Interviewer: The target is a bacterial 3-oxoacyl-ACP reductase, with this sequence: MKKIALITGASKGIGAATAKTLAQEGFIIILHYFQGEKEAYLVKKEIELKNGKVYLIQGDLSKEKDIKQVA

The starting antibody Fv, numbered sequentially along each chain, is: VH: EVKLQESGPSLVKPSQTLSLTCSVTGDSESLNRWSWIRQFPGNRLEYMGFVDVLDRTYYNPSLKSRISITRDTSKNQYYLDLNSVTTEDTAVYYCANLQEYYWGQGTTVTVSS VL: DIELTQSPATLSVTPGNSVSISCRASQSLVGDDGAQNLFWYQQKSHESPRLLIKYATELQSGIPSRFSGSGSGTDFTLSINSVETEDLAVYFCQQSLGLPRTFGGGTKLEIK

Predicted structure:
């Protein structure tokens, strides 16, 4: 059973690096971004190139209380 | 390659619910968002809303809570329900993904007595 | 809503001449990653929209190089060099910075 990681700020620096690292460790990645869609998609493509599993979600951080976790 | 295909009635009476299905085929595992967009007579395009991989929804406020978008991952389909339609809802309806730039062929829905 | 205003609404052109279509946004389309979240689509009669330009300036694969995009912030231009008869269509700009996604009103290109 694969573990799921939610990464916020993934279109930038530390969040992007964390997402790539955890994807290499077999996590299914959920990348959250606000307005950095282009860079978030580049991170997604990089993870998928290495056979990682990743999904993007867009949202205002102030409204994240409704995010559901999937296992 | 991903393909999107709309299906549903072409004629709906005022006050009824318009229900459409989008069937998704091909390598769709990378899709994260399932959207509906409509185009009115005279070419104006309106983004209606989406459902995402966490089953969160966004609905254009212009639709005043008449809209519902849902999906069935086991059938690789997602759905549009638009309640209480009027003749102003006459349009071509597209299922689409604007992040990967996929559009269905569109289905014309006429709302008329 | 982020409003997109296209001009002109209609263009008539002789094949071989060049045209430009303007799209102005009611606010900057620059994302927090620096990207210009403006896209150009072509729609021929009875067809769904076809992507031409992504992120204001990036030509989509398979699109002829006579199409190009320019601009930044709030002001964007689609250029068609040496228009061909097959370019008869309606052209839309579209923004993906905010929700709802919005489209320009369209520019109808007519061939003389």
């Amino acid at each position: 059973m694969k573990k799921i990681a939610l990464i916020t700020g993934a279109s930038k620096g530390i969040g992007a690096a964390t997402a790539k690292t955890l994807a290499q460790e077999g996590f299914i990645i959920i990348l959250h971004y606000f307005q950095g869609e282009k860079e978030a998609y580049l991170v997604k493509k990089e993870i998928e190139l290495k056979n990682g599993k990743v999904y993007l979600i867009q949202g205002d951080l102030s409204k994240e209380k409704d995010i559901k976790q999937v296992a | 390659e991903v393909k999107l295909q709309e299906s549903g009635p072409s004629l709906v009476k005022p006050s009824q619910t318009l229900s459409l299905t989008c069937s998704v085929t091909g390598d769709s595992e990378s899709l994260n968002r399932w959207s509906w967009i409509r185009q009115f007579p005279g070419n104006r395009l309106e983004y209606m809303g989406f459902v995402d991989v966490l089953d969160r929804t966004y609905y254009n406020p212009s639709l005043k809570s008449r809209i519902s978008i849902t999906r069935d991952t086991s059938k690789n389909q997602y759905y549009l329900d638009l309640n209480s339609v009027t003749t102003e809802d006459t349009a071509v309806y597209y299922c689409a993904n604007l992040q990967e730039y996929y559009w269905g062929q569109g289905t014309t829905v006429t709302v008329s007595s | 809503d982020i409003e997109l205003t296209q001009s002109p609404a209609t263009l008539s052109v002789t094949p071989g001449n060049s045209v430009s279509i303007s799209c102005r946004a009611s606010q900057s389309l620059v994302g927090d990653d620096g990207a210009q979240n403006l896209f150009w689509y072509q729609q021929k009669s009875h067809e769904s929209p076809r992507l031409l330009i992504k992120y204001a300036t990036e030509l989509q694969s398979g699109i002829p190089s006579r199409f190009s995009g320019s601009g930044s912030g709030t002001d964007f231009t689609l250029s068609i060099n040496s228009v061909e008869t097959e370019d008869l269509a309606v052209y839309f700009c579209q923004q993906s910075l905010g929700l709802p996604r919005t489209f320009g009103g369209g520019t109808k290109l007519e061939i003389k």

Designer: All structures and binding effects here are predicted by computer, not measured in a laboratory.

Interviewer: Heavy-chain E100, in CDR-H3, lies against target Y41 and forms a salt bridge with K45. Does E100R retain less predicted affinity than the starting sequence?

Designer: No, about the same, so the start remains the parent sequence. Arginine loses the bridge and only grazes Y41, suggesting that this charge pair contributes little.

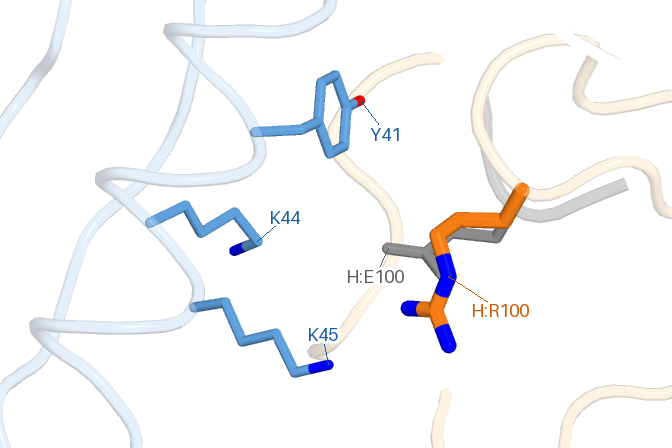
Heavy-chain E100R near target Y41, K44 and K45, with the old side chain gray, the new one orange and the target blue. In every panel, a dashed line is a polar contact in that particular model; the text counts only contacts that most of the models share.

Interviewer: Heavy-chain R56, in CDR-H2, hydrogen-bonds to the backbone of target Q58. How does R56Q fare?

Designer: About equally in the predictions, and the parent stays. Glutamine makes no lasting contact, so that bond seems dispensable here.

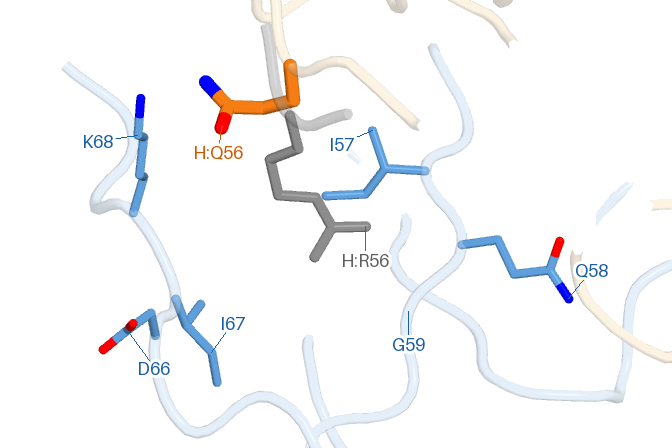
Heavy-chain R56Q near target I57, Q58 and G59.

Interviewer: Next come heavy-chain S30T and L54H with light-chain L97I. S30 makes a backbone hydrogen bond to target K44, L54 rests on I30 and I57, and L97 on Q35. Do these mutations favor binding?

Designer: They are predicted to disfavor it, and no reliable pose emerges. Polar histidine may suit the target's isoleucines poorly, but no mutation is isolated.

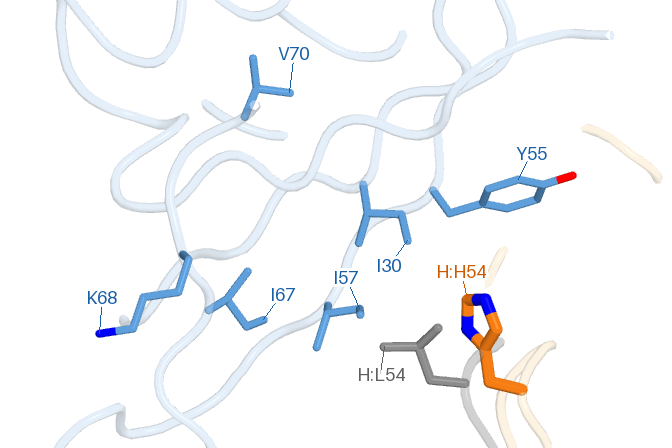
Heavy-chain L54H near target I30 and I57.

Interviewer: Now heavy-chain R33G and D52Q with light-chain D33S. R33 hydrogen-bonds to target Q58, D52 brushes I57, and D33 lies on G36 and E39, bonding to the K38 and E39 backbone. Does predicted affinity drop?

Designer: No, it stays about level, and the parent stands. Glycine loses contact, glutamine meets target I57, and serine bonds to E39. New light-chain contacts with target E37 and Q58 may offset the losses.

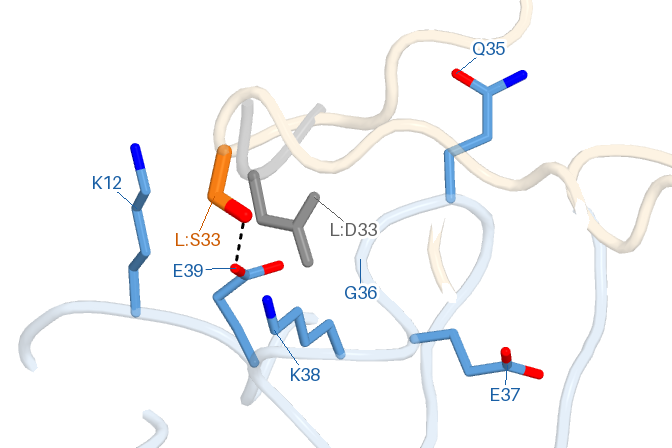
Light-chain D33S near target G36, K38 and E39.

Interviewer: Heavy-chain N32 lies against target Y55 and L56, bonding to the L56 backbone. Heavy-chain E100 pairs with target K45, and light-chain E58 with K38. How do N32F, E100V and E58Y fare together?

Designer: Far worse in the predictions, with no dependable pose. Exchanging polar groups for hydrophobic or aromatic ones may forfeit too many interactions at once.

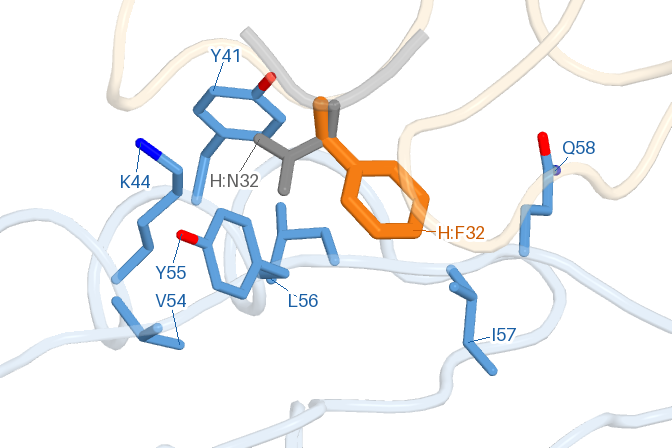
Heavy-chain N32F, laid onto the earlier pose, near target K44, Y55 and L56.

Interviewer: What about heavy-chain L54I and Q99S with light-chain Y55K? L54 touches target I30 and I57, Q99 bonds to Y33 and rests on Y41, and the light-chain tyrosine lies against K38. Is binding favored?

Designer: It is strongly disfavored in the predictions, and the pose is uncertain. The new lysine might repel target K38, and serine might fall short of Y33, but their effects can't be separated.

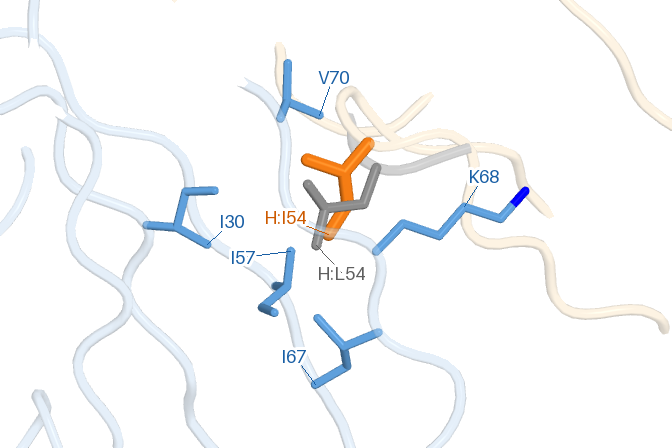
Heavy-chain L54I, laid onto the earlier pose, near target I30 and I57.

Interviewer: Take heavy-chain N32G and D52Y with light-chain D33Q. N32 holds target Y55 and L56, D52 grazes I57, and D33 engages G36, K38 and E39. Is less affinity expected?

Designer: No, about the same, leaving the parent unchanged. Glycine only skims target Y55, and glutamine keeps just E39. Tyrosine rests on I57 and bonds to the Q58 backbone, perhaps compensating.

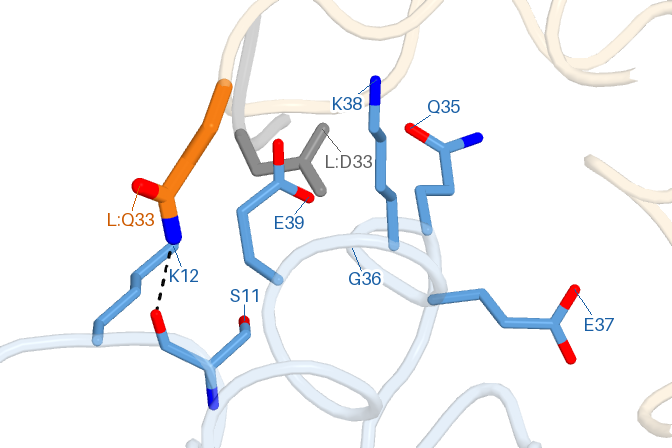
Light-chain D33Q near target G36, K38 and E39.

Interviewer: How does heavy-chain N32D fare alone? The CDR-H1 asparagine sits against target Y55 and L56 and bonds to the L56 backbone.

Designer: Far better in the predictions, and it becomes the parent sequence. Aspartate keeps those contacts and adds a salt bridge to target K44, while light-chain Y55 gains a bond to target E37. The likely advantage is a complementary charge delivered with almost no change in shape.

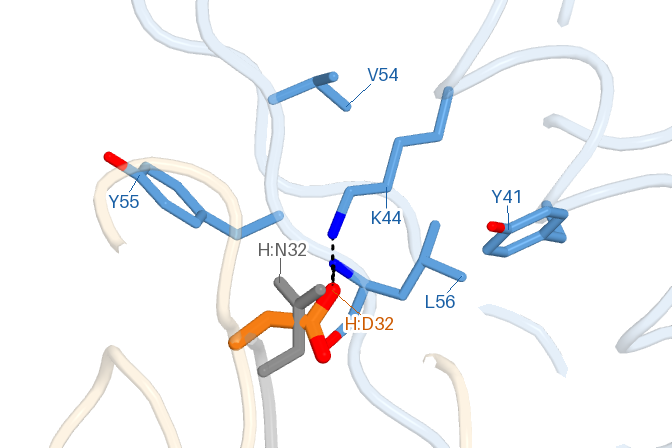
Heavy-chain N32D near target K44, Y55 and L56.

Interviewer: In this parent, heavy-chain R56 only brushes target I57 and Q58. Does R56Q favor binding or disfavor it?

Designer: Neither, the predictions suggest, so it isn't kept. Glutamine grazes target I57 and I67, apparently exchanging one marginal contact for another.

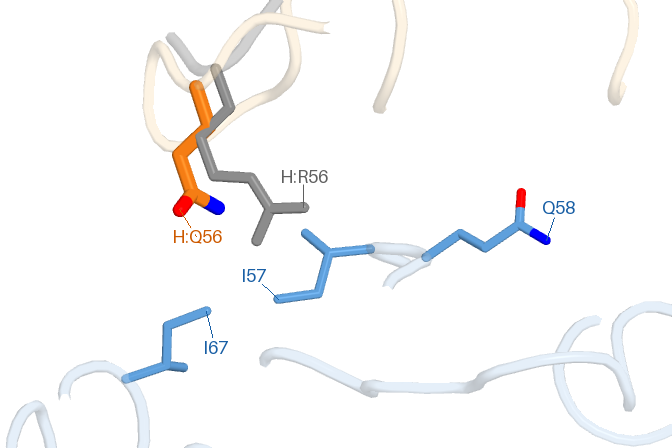
Heavy-chain R56Q near target I57, Q58 and I67.

Interviewer: Combine heavy-chain R56Q and D55N with light-chain L99P. R56 is still marginal, D55 has no stable contact, and L99 skims target Q58. Does predicted affinity fall?

Designer: No, it is about equal, and the parent stays. Glutamine grazes target I57, while asparagine and proline hold nothing. Light-chain hydrogen bonds shift elsewhere, with gains and losses that may cancel.

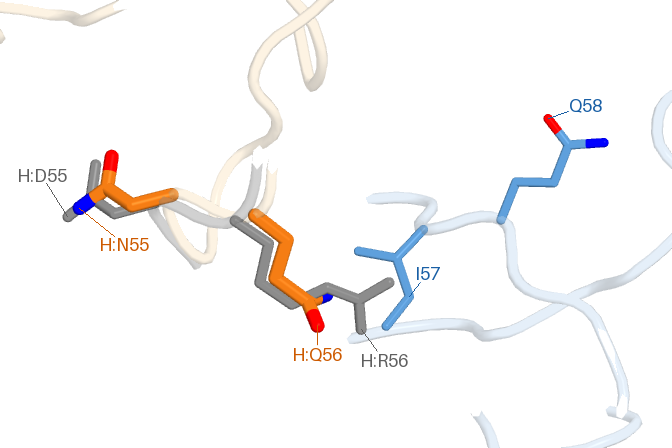
Heavy-chain R56Q and D55N near target I57 and Q58.

Interviewer: Next are heavy-chain L31Y and D32L with light-chain L97Y. L31 brushes target Y55, D32 holds K44, Y55 and L56, and L97 touches Q35 and makes a backbone bond to Q58. How does this design fare?

Designer: Far worse by prediction, without a trustworthy pose. Leucine can form neither aspartate's salt bridge nor its side-chain hydrogen bond, a plausible cause, though the bulky tyrosines may contribute.

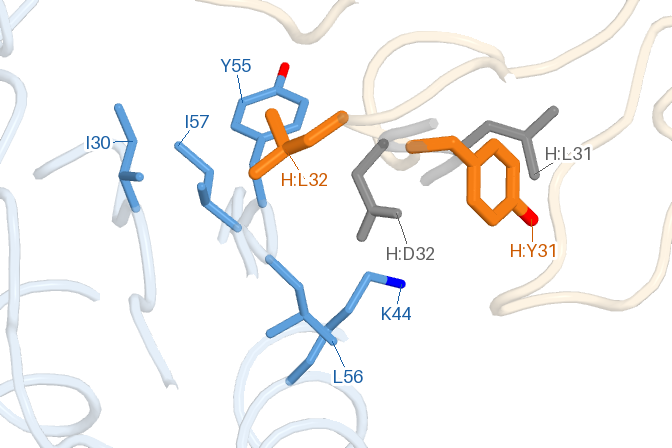
Heavy-chain D32L and L31Y near target K44, Y55 and L56.

Interviewer: Heavy-chain D32E changes only that aspartate, with its bridge to target K44 and contacts with Y55 and L56. Does it favor binding?

Designer: It is predicted to disfavor it strongly. Glutamate keeps all those contacts, including the L56 backbone bond, so they don't explain the loss. Its extra methylene may strain the fit.

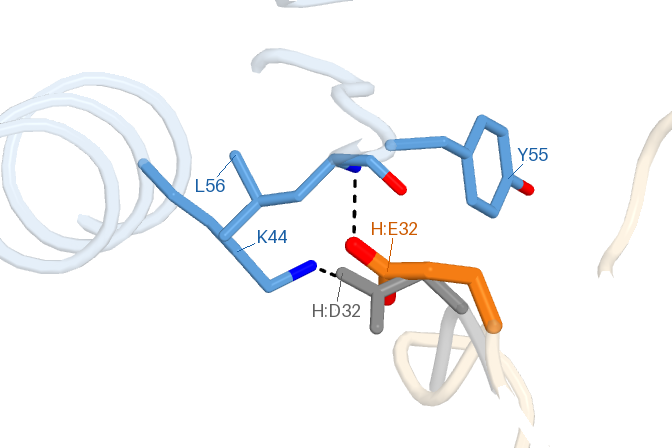
Heavy-chain D32E near target K44, Y55 and L56.

Interviewer: Heavy-chain D55 has no stable target contact. Does D55N alone retain less predicted affinity?

Designer: No, about the same, and it isn't adopted. Asparagine also stays clear of the target, so charge here probably matters little.

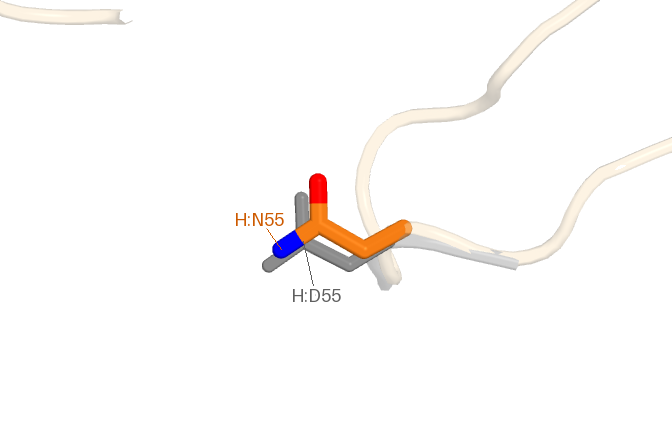
Heavy-chain D55N, with no target residue close enough to draw.

Interviewer: Heavy-chain E100 now bonds to target Y41, lies against it and bridges to K45. How does E100P fare?

Designer: About equally in the predictions, so the parent stands. Proline only skims target Y41, while heavy-chain Q99 settles against that ring. As with arginine, the K45 bridge appears expendable.

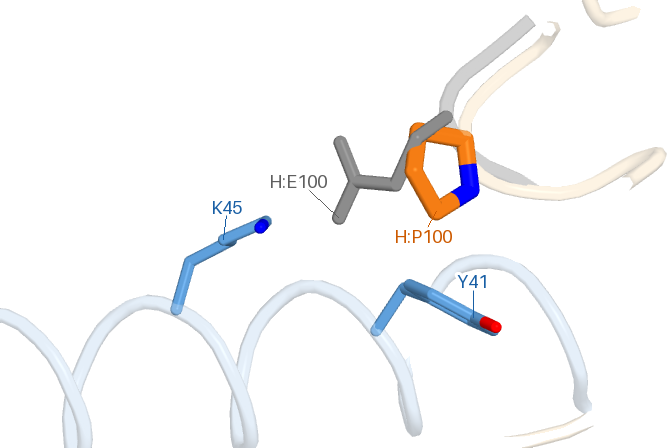
Heavy-chain E100P near target Y41 and K45.

Interviewer: Consider heavy-chain S30W, L31V and Y58V. S30 makes a backbone bond to target K44, L31 grazes Y55, and Y58 has no lasting contact. Is binding favored?

Designer: Yes, in the predictions, and this becomes the parent sequence. The mutated positions keep their contacts unchanged. Elsewhere on the heavy chain, Q99 gains a bond to target K44 and packing against Y41, and D52 replaces L54 against I57. The benefit may be indirect, through loop positioning, and no single mutation can claim it.

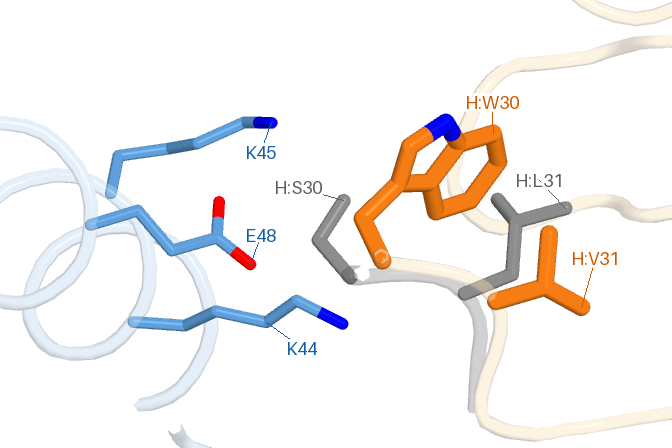
Heavy-chain S30W and L31V near target K44, K45 and E48.

Interviewer: Heavy-chain D32 still engages target K44, Y55 and L56. Does D32G retain less predicted affinity than this parent?

Designer: Yes, far less. Glycine only brushes target Y55, and heavy-chain W30 and Q99 lose K44 too, although E100 now bridges to it. Aspartate seems to organize this patch. Glycine's earlier neutral result comes with other mutations and replaces asparagine, leaving no salt bridge to lose.

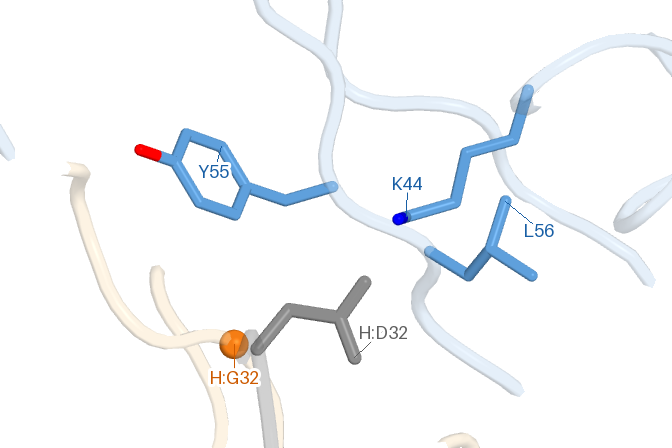
Heavy-chain D32G near target K44, Y55 and L56.

Interviewer: Now heavy-chain R56S with light-chain Y55G and L97M. R56 bonds to the target Q58 backbone and touches V70, the tyrosine bonds to E37 and lies against K38, and L97 rests on Q35. How does it fare?

Designer: Far worse in the predictions. Methionine keeps target Q35, but serine and glycine lose contact, and light-chain D32 stops packing against Q35. Since R56Q is tolerated in earlier parents, losing the tyrosine is a plausible but unproven cause.

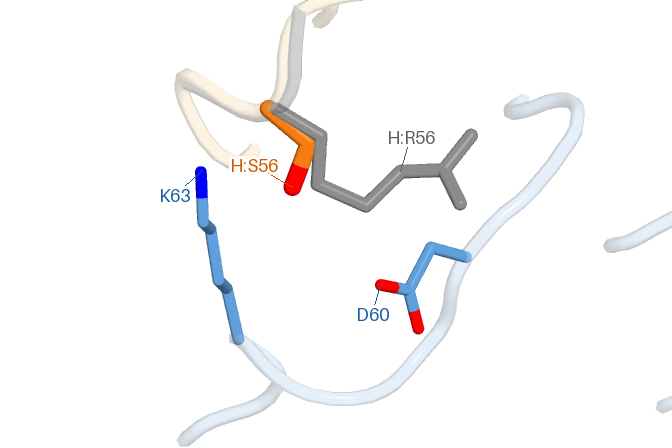
Heavy-chain R56S near target D60 and K63, with the old binder laid onto the new pose.

Interviewer: Take heavy-chain V53A and R56Q with light-chain D32N. V53 touches target Y55, R56 holds Q58 and V70, and this aspartate lies on Q35 and bonds to K12 and G36. Is binding favored or disfavored?

Designer: Disfavored, by prediction. Alanine keeps target Y55, glutamine only grazes I57, and asparagine holds Q35 but loses K12 and G36. Heavy-chain Q99 also releases target K44, and light-chain Y55 releases E37, so the cost may be spread across the interface.

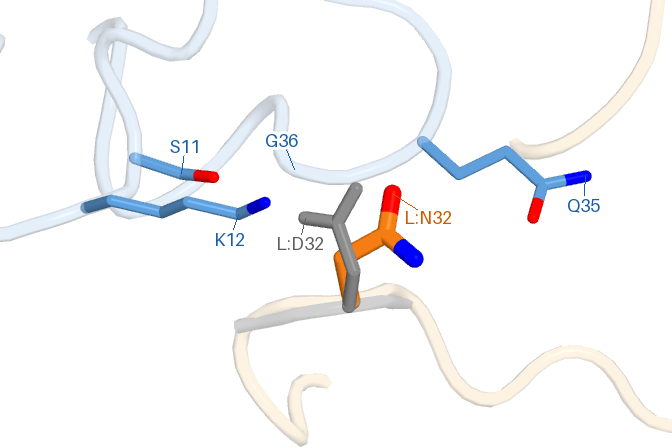
Light-chain D32N near target K12, Q35 and G36.

Interviewer: Which design is best overall?

Designer: The one carrying heavy-chain S30W, L31V, N32D and Y58V. Its predicted binding is far better than the start's, with moderate confidence in the interface. Its sequence is: VH: EVKLQESGPSLVKPSQTLSLTCSVTGDSEWVDRWSWIRQFPGNRLEYMGFVDVLDRTVYNPSLKSRISITRDTSKNQYYLDLNSVTTEDTAVYYCANLQEYYWGQGTTVTVSS VL: DIELTQSPATLSVTPGNSVSISCRASQSLVGDDGAQNLFWYQQKSHESPRLLIKYATELQSGIPSRFSGSGSGTDFTLSINSVETEDLAVYFCQQSLGLPRTFGGGTKLEIK

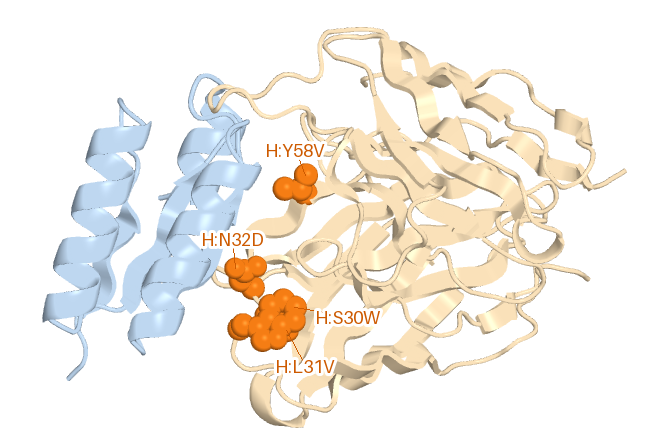
The final complex, with the target pale blue, the binder pale orange and the changed side chains as orange spheres.

Interviewer: What does this target want from a binder?

Designer: Above all, the predictions favor a short acidic side chain at heavy-chain 32, pairing with target K44 while bonding to the L56 backbone. Glutamate and glycine are poor substitutes. Around it, the best design has heavy-chain Q99 bonding to target K44, and hydrophobic V53 and L54 against target Y55 and I30.

On the light chain, it has acidic E58 opposite target K38, basic R101 opposite E37, aromatic Y55 touching both, and D32 and D33 bonding to the backbone from G36 to E39, though none is tested alone. Heavy-chain 55 and 100 tolerate the single mutations tried, as does 56 in earlier parents. The predictions argue against disturbing heavy-chain D32 or stripping several polar contacts without replacements.